# Fitting a nanobody to an Alicyclobacillaceae spore coat protein

A glutamate sits among leucines, a cysteine and a valine on the helical face of this spore coat protein from Alicyclobacillaceae. A binder approaching it meets negative charge and greasy surface side by side.

Target sequence: MACTEALLDALTQTHRALMAYSRCLDVLEDKEERDRFEQVCVDLATQAKTLQDHLLGYALYWGHGRGDVKGSDPA

Starting nanobody: QVQLQESGGGLVQAGGSLKLSCTASGLVSEYLSFGWFRQIARKKREFVASITSIEGITNYLDSVKGRFIISRDDAKNTLYLQMNSLKPEDTAVYYCAARFGRGGLRNPERYSYWGQGTQVTVSS

The two are predicted to dock like this:
């Protein structure tokens, strides 16, 4: 629960950073600088996907959807 | 490393419909603005439709407005183009394209990521 909340916060902050860089891309004229900022956006969006996949894994594991836990595993 | 893949092209009679799909992989697509472009051999790529990131604001080429509908499903990282009342002049290779940012969506030079294209052929 505490880790899930922290990962949700990390996803939110990643989204905000991405949107800020995207606003820069709308105004930048220099192609080389746009390419560099585009790569930052790719990295942030990739991290956001990783966070989403991790959070989905928690939901499926602890929810009733896809959890296949036979007995109680302490780990 | 954004990768885009179009599907759904084919042969259709005039007046018919097709739905194109474009799947983005490797990232969360909600941060991308998308465009559809089309190209007839030896001509420049023509803007068809765009949809912004987040707010989903759409824009269309005048000649397709009312016939084509762009939409997105961010849960599936998929962009769609519903093409209705197709005409022979709609025959082209259709490309999906993506960029970070929300401006300049009619200009193909502003897009950083492109699919390989899907052929749409409308017979008379």

All structures and effects here are computed, and none rests on a binding measurement. Numbering runs sequentially along each chain, without an antibody scheme.

The glutamate is target E38, initially touched by F100, S112 and Y113 of the binder's CDR3 loop. The CDR1 loop reaches target H15, L18 and a stretch from A45 to Q52. Every change is to the binder, and each mutant is built on and compared with the incumbent, the best design so far.

## G103K + E109D

What do a new lysine and a shorter acid do in CDR3?

Prediction: The mutant ranks better and becomes the incumbent. K103 keeps glycine's backbone hydrogen bond to target D26 and adds packing there, plausibly helped by opposite charges. D109 only grazes target R34, while binder F100 gains a backbone bond to target S22.

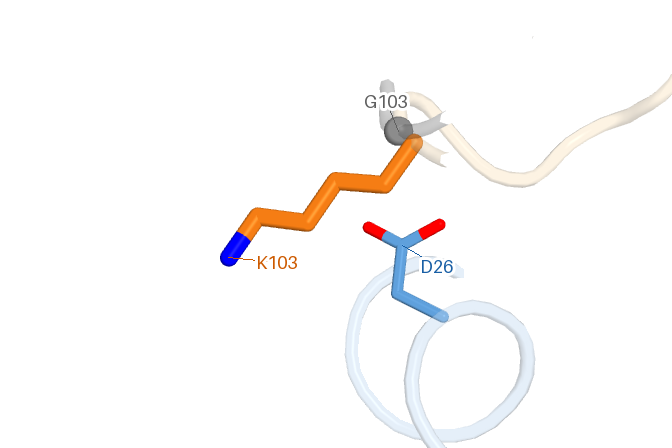
G103K beside target D26, with the old side chain gray, the new orange and target residues blue. These views use one predicted model apiece and draw its polar contacts as dashes; a bond that most other predictions lack is treated as absent in the text.

## L27H + Y31A + R110Q

How does a more polar, trimmed CDR1 fare with one less CDR3 charge?

Prediction: It ranks far worse. In the incumbent, L27 rests on target A45, Y31 on target H15 and L18, and R110 forms a salt bridge with target E29. The mutant cannot be placed reliably, so losing these is only a possible cause.

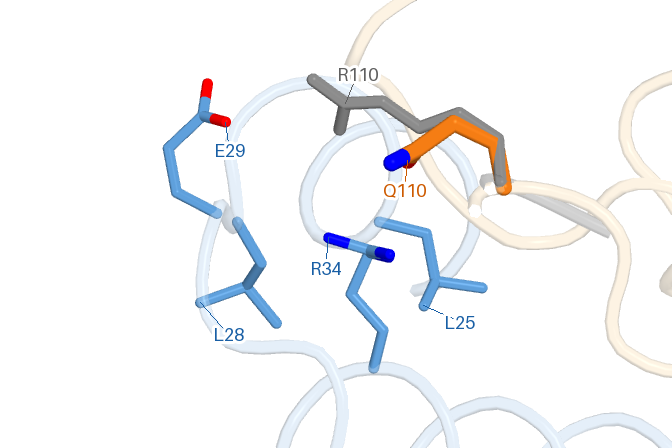
R110Q laid onto the incumbent's pose, near target L25, L28, E29 and R34.

## Y31I + D109E

What if isoleucine replaces tyrosine and the longer acid returns?

Prediction: This is a poorer predicted binder, with an uncertain pose. Isoleucine's side chain cannot reproduce tyrosine's hydrogen bond to target H15 or its flat packing surface. That may matter more than position 109, which scarcely meets the target.

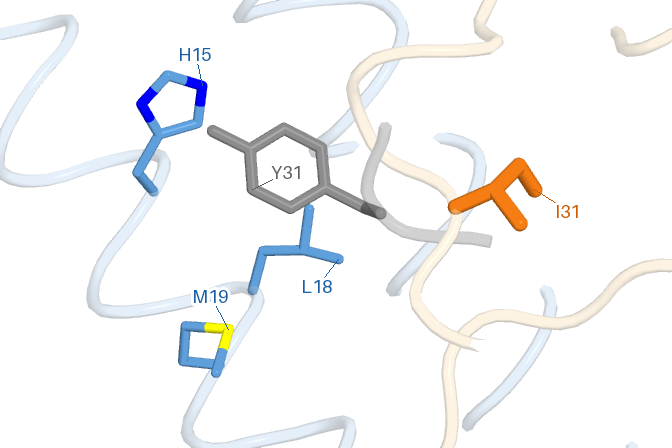
Y31I with target H15, L18 and M19.

## F100L + G101A

How do two aliphatic replacements suit CDR3?

Prediction: The pair ranks far worse and yields no dependable pose. Binder F100 spans target L18, E38, C41, V42 and A45, a surface leucine may underfill. Alanine could also restrict a loop that glycine leaves flexible.

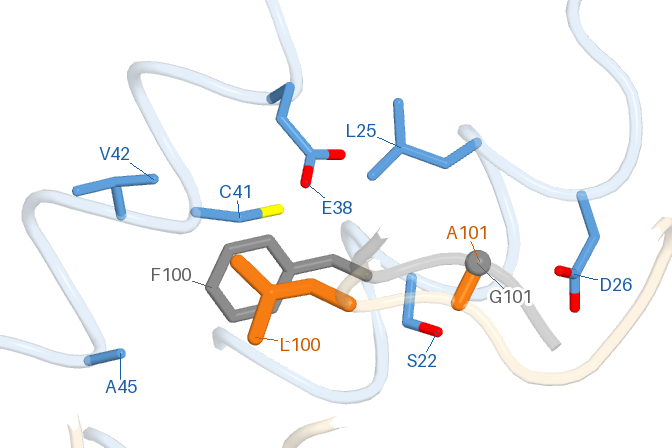
F100L + G101A with target S22, L25, D26, E38, C41, V42 and A45.

## F100N + R102I + R110V

What happens when a ring becomes an amide and two arginines turn hydrophobic?

Prediction: Modelled binding is far poorer, and the new contacts are unresolved. Polar asparagine seems ill suited to the greasy patch under binder F100. The mutant also replaces R102, whose backbone bonds to target D26, and removes the charge paired with target E29.

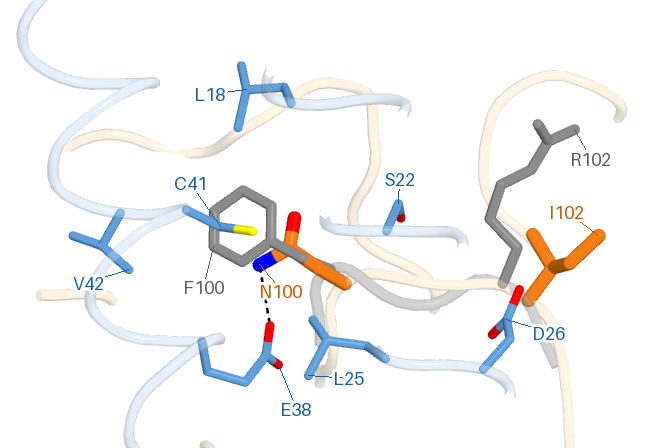
F100N + R102I among target L18, S22, L25, D26, E38, C41 and V42.

## Y31F + G101R + S112A

What comes of removing two hydroxyls and adding an arginine?

Prediction: The mutant ranks worse. Beforehand, Y31 hydrogen-bonds to target H15, G101 skims target S22 and its neighbors, and S112 leans on target E38. Without a trustworthy new pose, the contacts cannot assign blame.

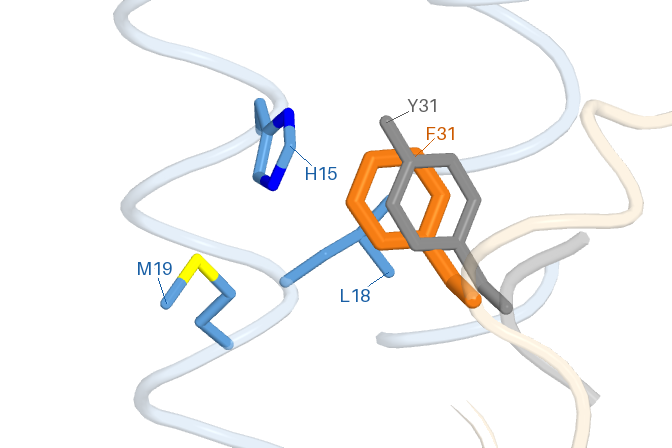
Y31F beside target H15, L18 and M19.

## V28Y + R110Y

How does a new tyrosine in each contacting loop perform?

Prediction: It ranks about the same, so the incumbent stays. Y28 covers target A48, K49 and Q52 as valine does, but loses a backbone bond to target A45. Y110 gives up the bridge to target E29 and packs on target R34, removing a like-charge encounter. Binder R99 gains a bridge to target E38, so gains and losses may cancel.

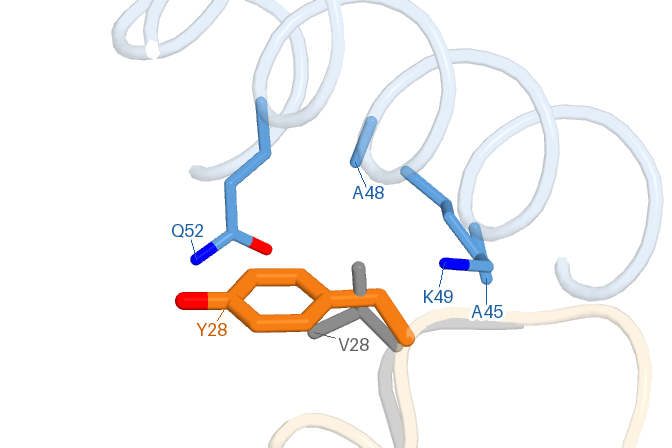
V28Y against target A45, A48, K49 and Q52.

## V28P + Y31F + S33N

What do three changes within CDR1 do?

Prediction: The ranking is essentially level, and none is kept. Of valine's target contacts, P28 retains only K49. F31 loses the hydrogen bond but packs on target H15, L18, A45 and A48, suggesting that a ring can serve here without its hydroxyl. Position 33 makes no lasting contact either way.

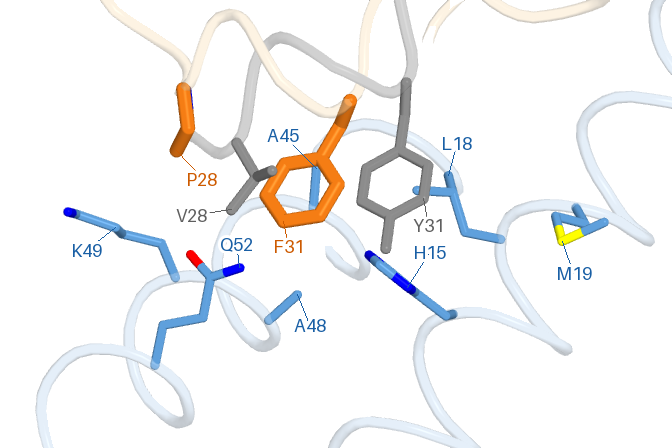
Y31F + V28P with target H15, L18, M19, A45, A48, K49 and Q52.

## L32F + R102S + Y113F

What about two phenylalanines and a serine?

Prediction: This is a better predicted binder, and all three changes carry forward. In CDR1, F32 reaches target V42, where leucine has no steady contact. F113 loses a hydrogen bond but still packs on target E38 and V42, while S102 drops the backbone bond to target D26. Binder V2 and L27 also meet V42, so burying that valine may outweigh the lost bonds.

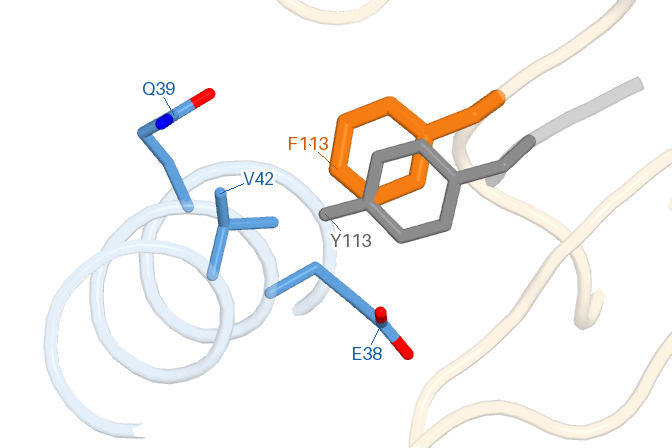
Y113F near target E38, Q39 and V42.

## R99K + G101R

How does rearranging CDR3's positive charges play out?

Prediction: The mutant ranks better and takes over as incumbent. K99 surrenders arginine's salt bridges to target D26 and E38, while R101 turns a faint touch on target S22 into a backbone hydrogen bond. Binder V28 gains packing on target A45, and binder D109 a backbone bond to target K31. The benefit may lie in how the loops settle.

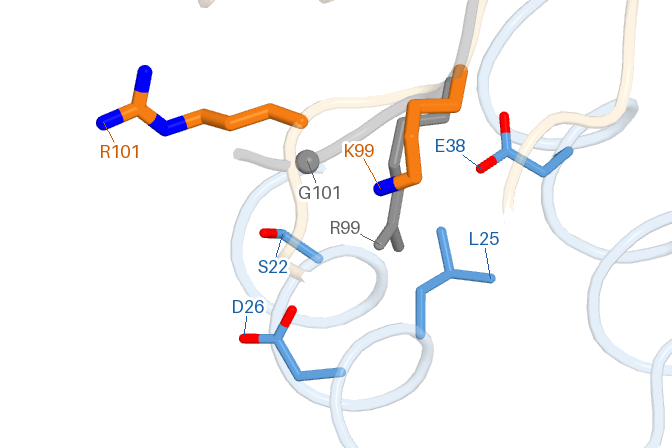
R99K + G101R with target S22, L25, D26 and E38.

## F100S + Y111E

What if two CDR3 aromatics become serine and glutamate?

Prediction: The result ranks far worse, with no reliable placement. Serine probably cannot replace F100's packing, now on target L18, S22, L25 and C41. Binder Y111 bonds to target K31 through its backbone, and an acid there might be repelled by nearby target acids.

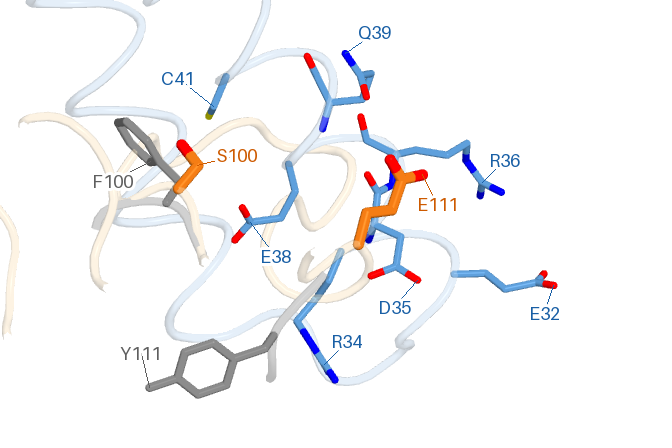
F100S + Y111E laid onto the incumbent's pose, with target E32, R34, D35, R36, E38, Q39 and C41.

## F32R + F100Y

How do arginine and tyrosine compare with two phenylalanines?

Prediction: They make a far poorer predicted binder, whose pose is unclear. R32 puts a charge where a ring meets target V42, and Y100 brings a hydroxyl to the patch around target L18 and L25. Either group could be costly to bury.

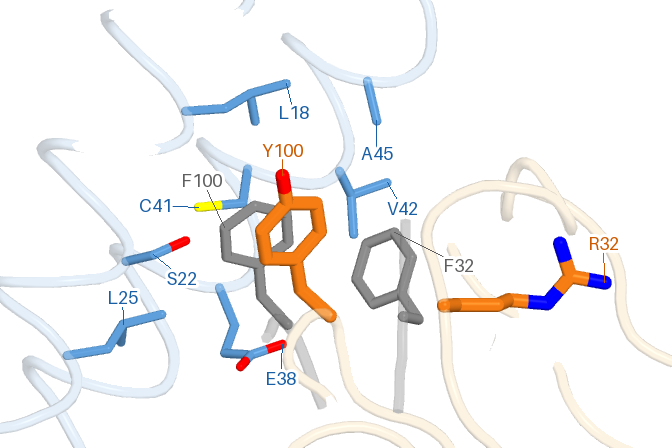
F100Y + F32R among target L18, S22, L25, E38, C41, V42 and A45.

## R101K + D109E

What follows from two charge-preserving swaps in CDR3?

Prediction: The ranking hardly moves, and the incumbent remains. K101 keeps the backbone bond to target S22. E109 keeps the backbone bonds to target K31 and R34 and the salt bridge to R34, suggesting some tolerance for side-chain length.

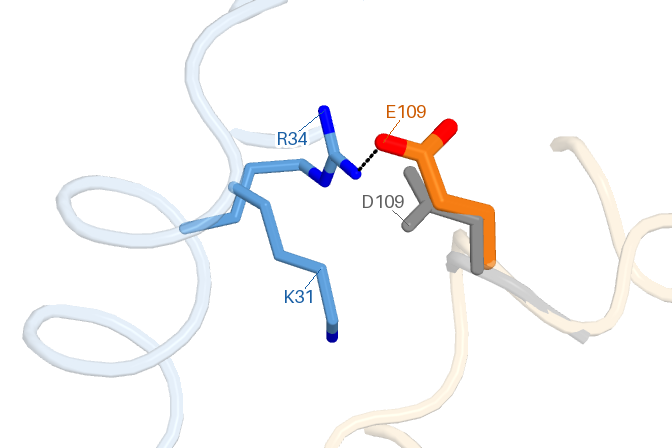
D109E beside target K31 and R34.

## G26L + F32W + F100L

What if CDR1 gains bulk while CDR3 sheds some?

Prediction: This mutant ranks far worse. L100 touches target L25, E38 and C41 but misses L18 and S22, consistent with an underfilled patch. W32 still meets target V42, and L26 finds no stable partner. Hydrogen bonds from binder Y31, R101 and K103 also disappear, although R101 gains packing.

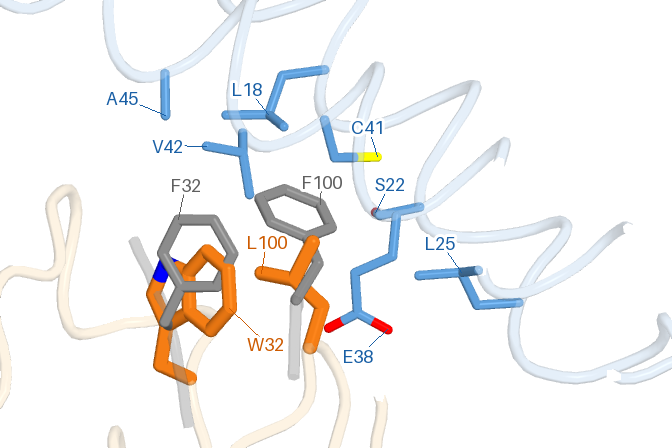
F100L + F32W with target L18, S22, L25, E38, C41, V42 and A45.

## G26L + D109K

How does that CDR1 leucine fare alongside a charge reversal?

Prediction: Expected binding is far poorer. K109 loses the salt bridge to target R34 and the backbone bond to target K31, plausibly because both repel lysine. L26, like glycine, just brushes target V42, but it could strain the loop.

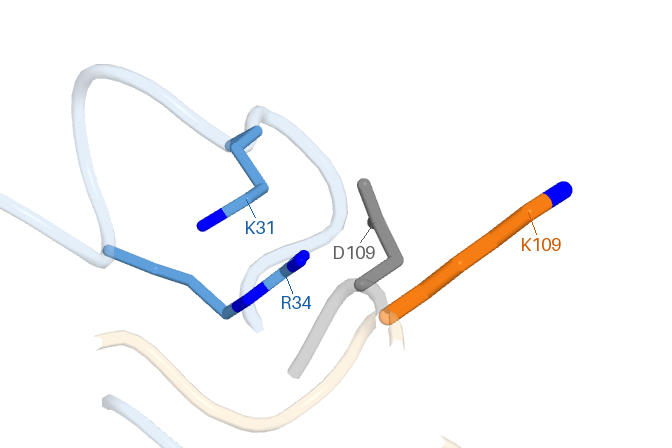
D109K beside target K31 and R34.

## G26Y + L27Y + F32E

What do two tyrosines and an acid bring to CDR1?

Prediction: Together they rank far worse. Y26 gains packing on target V42, and Y27 on target A45 and K49, but E32 loses the ring's contact with V42. Binder V28 and Y31 both leave A45, so the new rings may simply displace existing contacts.

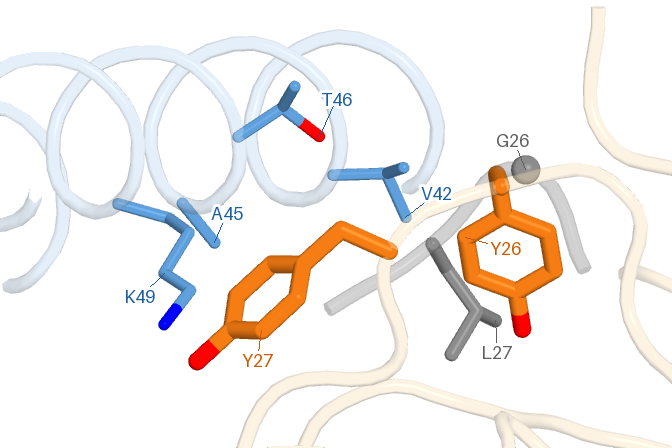
L27Y + G26Y near target V42, A45, T46 and K49.

## L32F + R99K + G101R + R102S + G103K + E109D + Y113F

The best design carries these seven changes and ranks far better than the starting nanobody. Its predicted interface is moderately confident.

Final sequence: QVQLQESGGGLVQAGGSLKLSCTASGLVSEYFSFGWFRQIARKKREFVASITSIEGITNYLDSVKGRFIISRDDAKNTLYLQMNSLKPEDTAVYYCAAKFRSKGLRNPDRYSFWGQGTQVTVSS

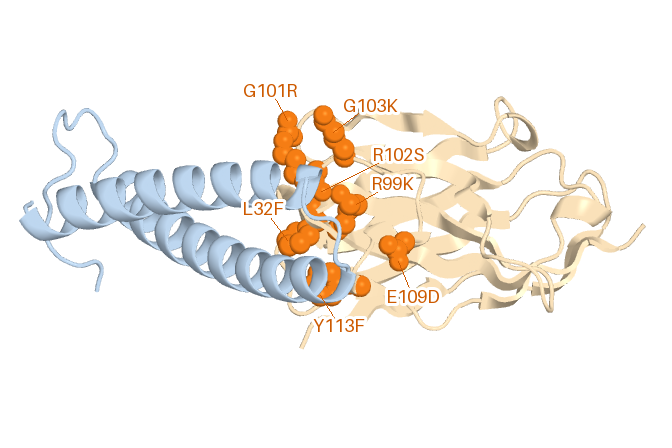
The final complex, with the target pale blue, the binder pale orange and changed side chains as orange spheres.

## What this target wants from a binder

The predictions favor aromatic packing bordered by polar contacts, though no change is tested alone. At the center, binder F100 covers target L18, S22, L25 and C41. Binder F32 and F113 gather around target V42, a ring at binder position 31 lies against target H15 and L18, and binder V28 meets target A45 and K49.

Around that core, the models favor backbone hydrogen bonds from binder R101 and K103 to target S22 and D26 respectively, with lysine also tolerated at 101. Either acid at binder position 109 can pair with target R34.

They argue against replacing binder F100, since every mutant with leucine, asparagine, serine or tyrosine there ranks far worse. A charge at binder position 32, lysine at 109, a nonaromatic residue at 31 and bulk at 26 also appear only in poorer predicted binders, though the accompanying changes may share the blame.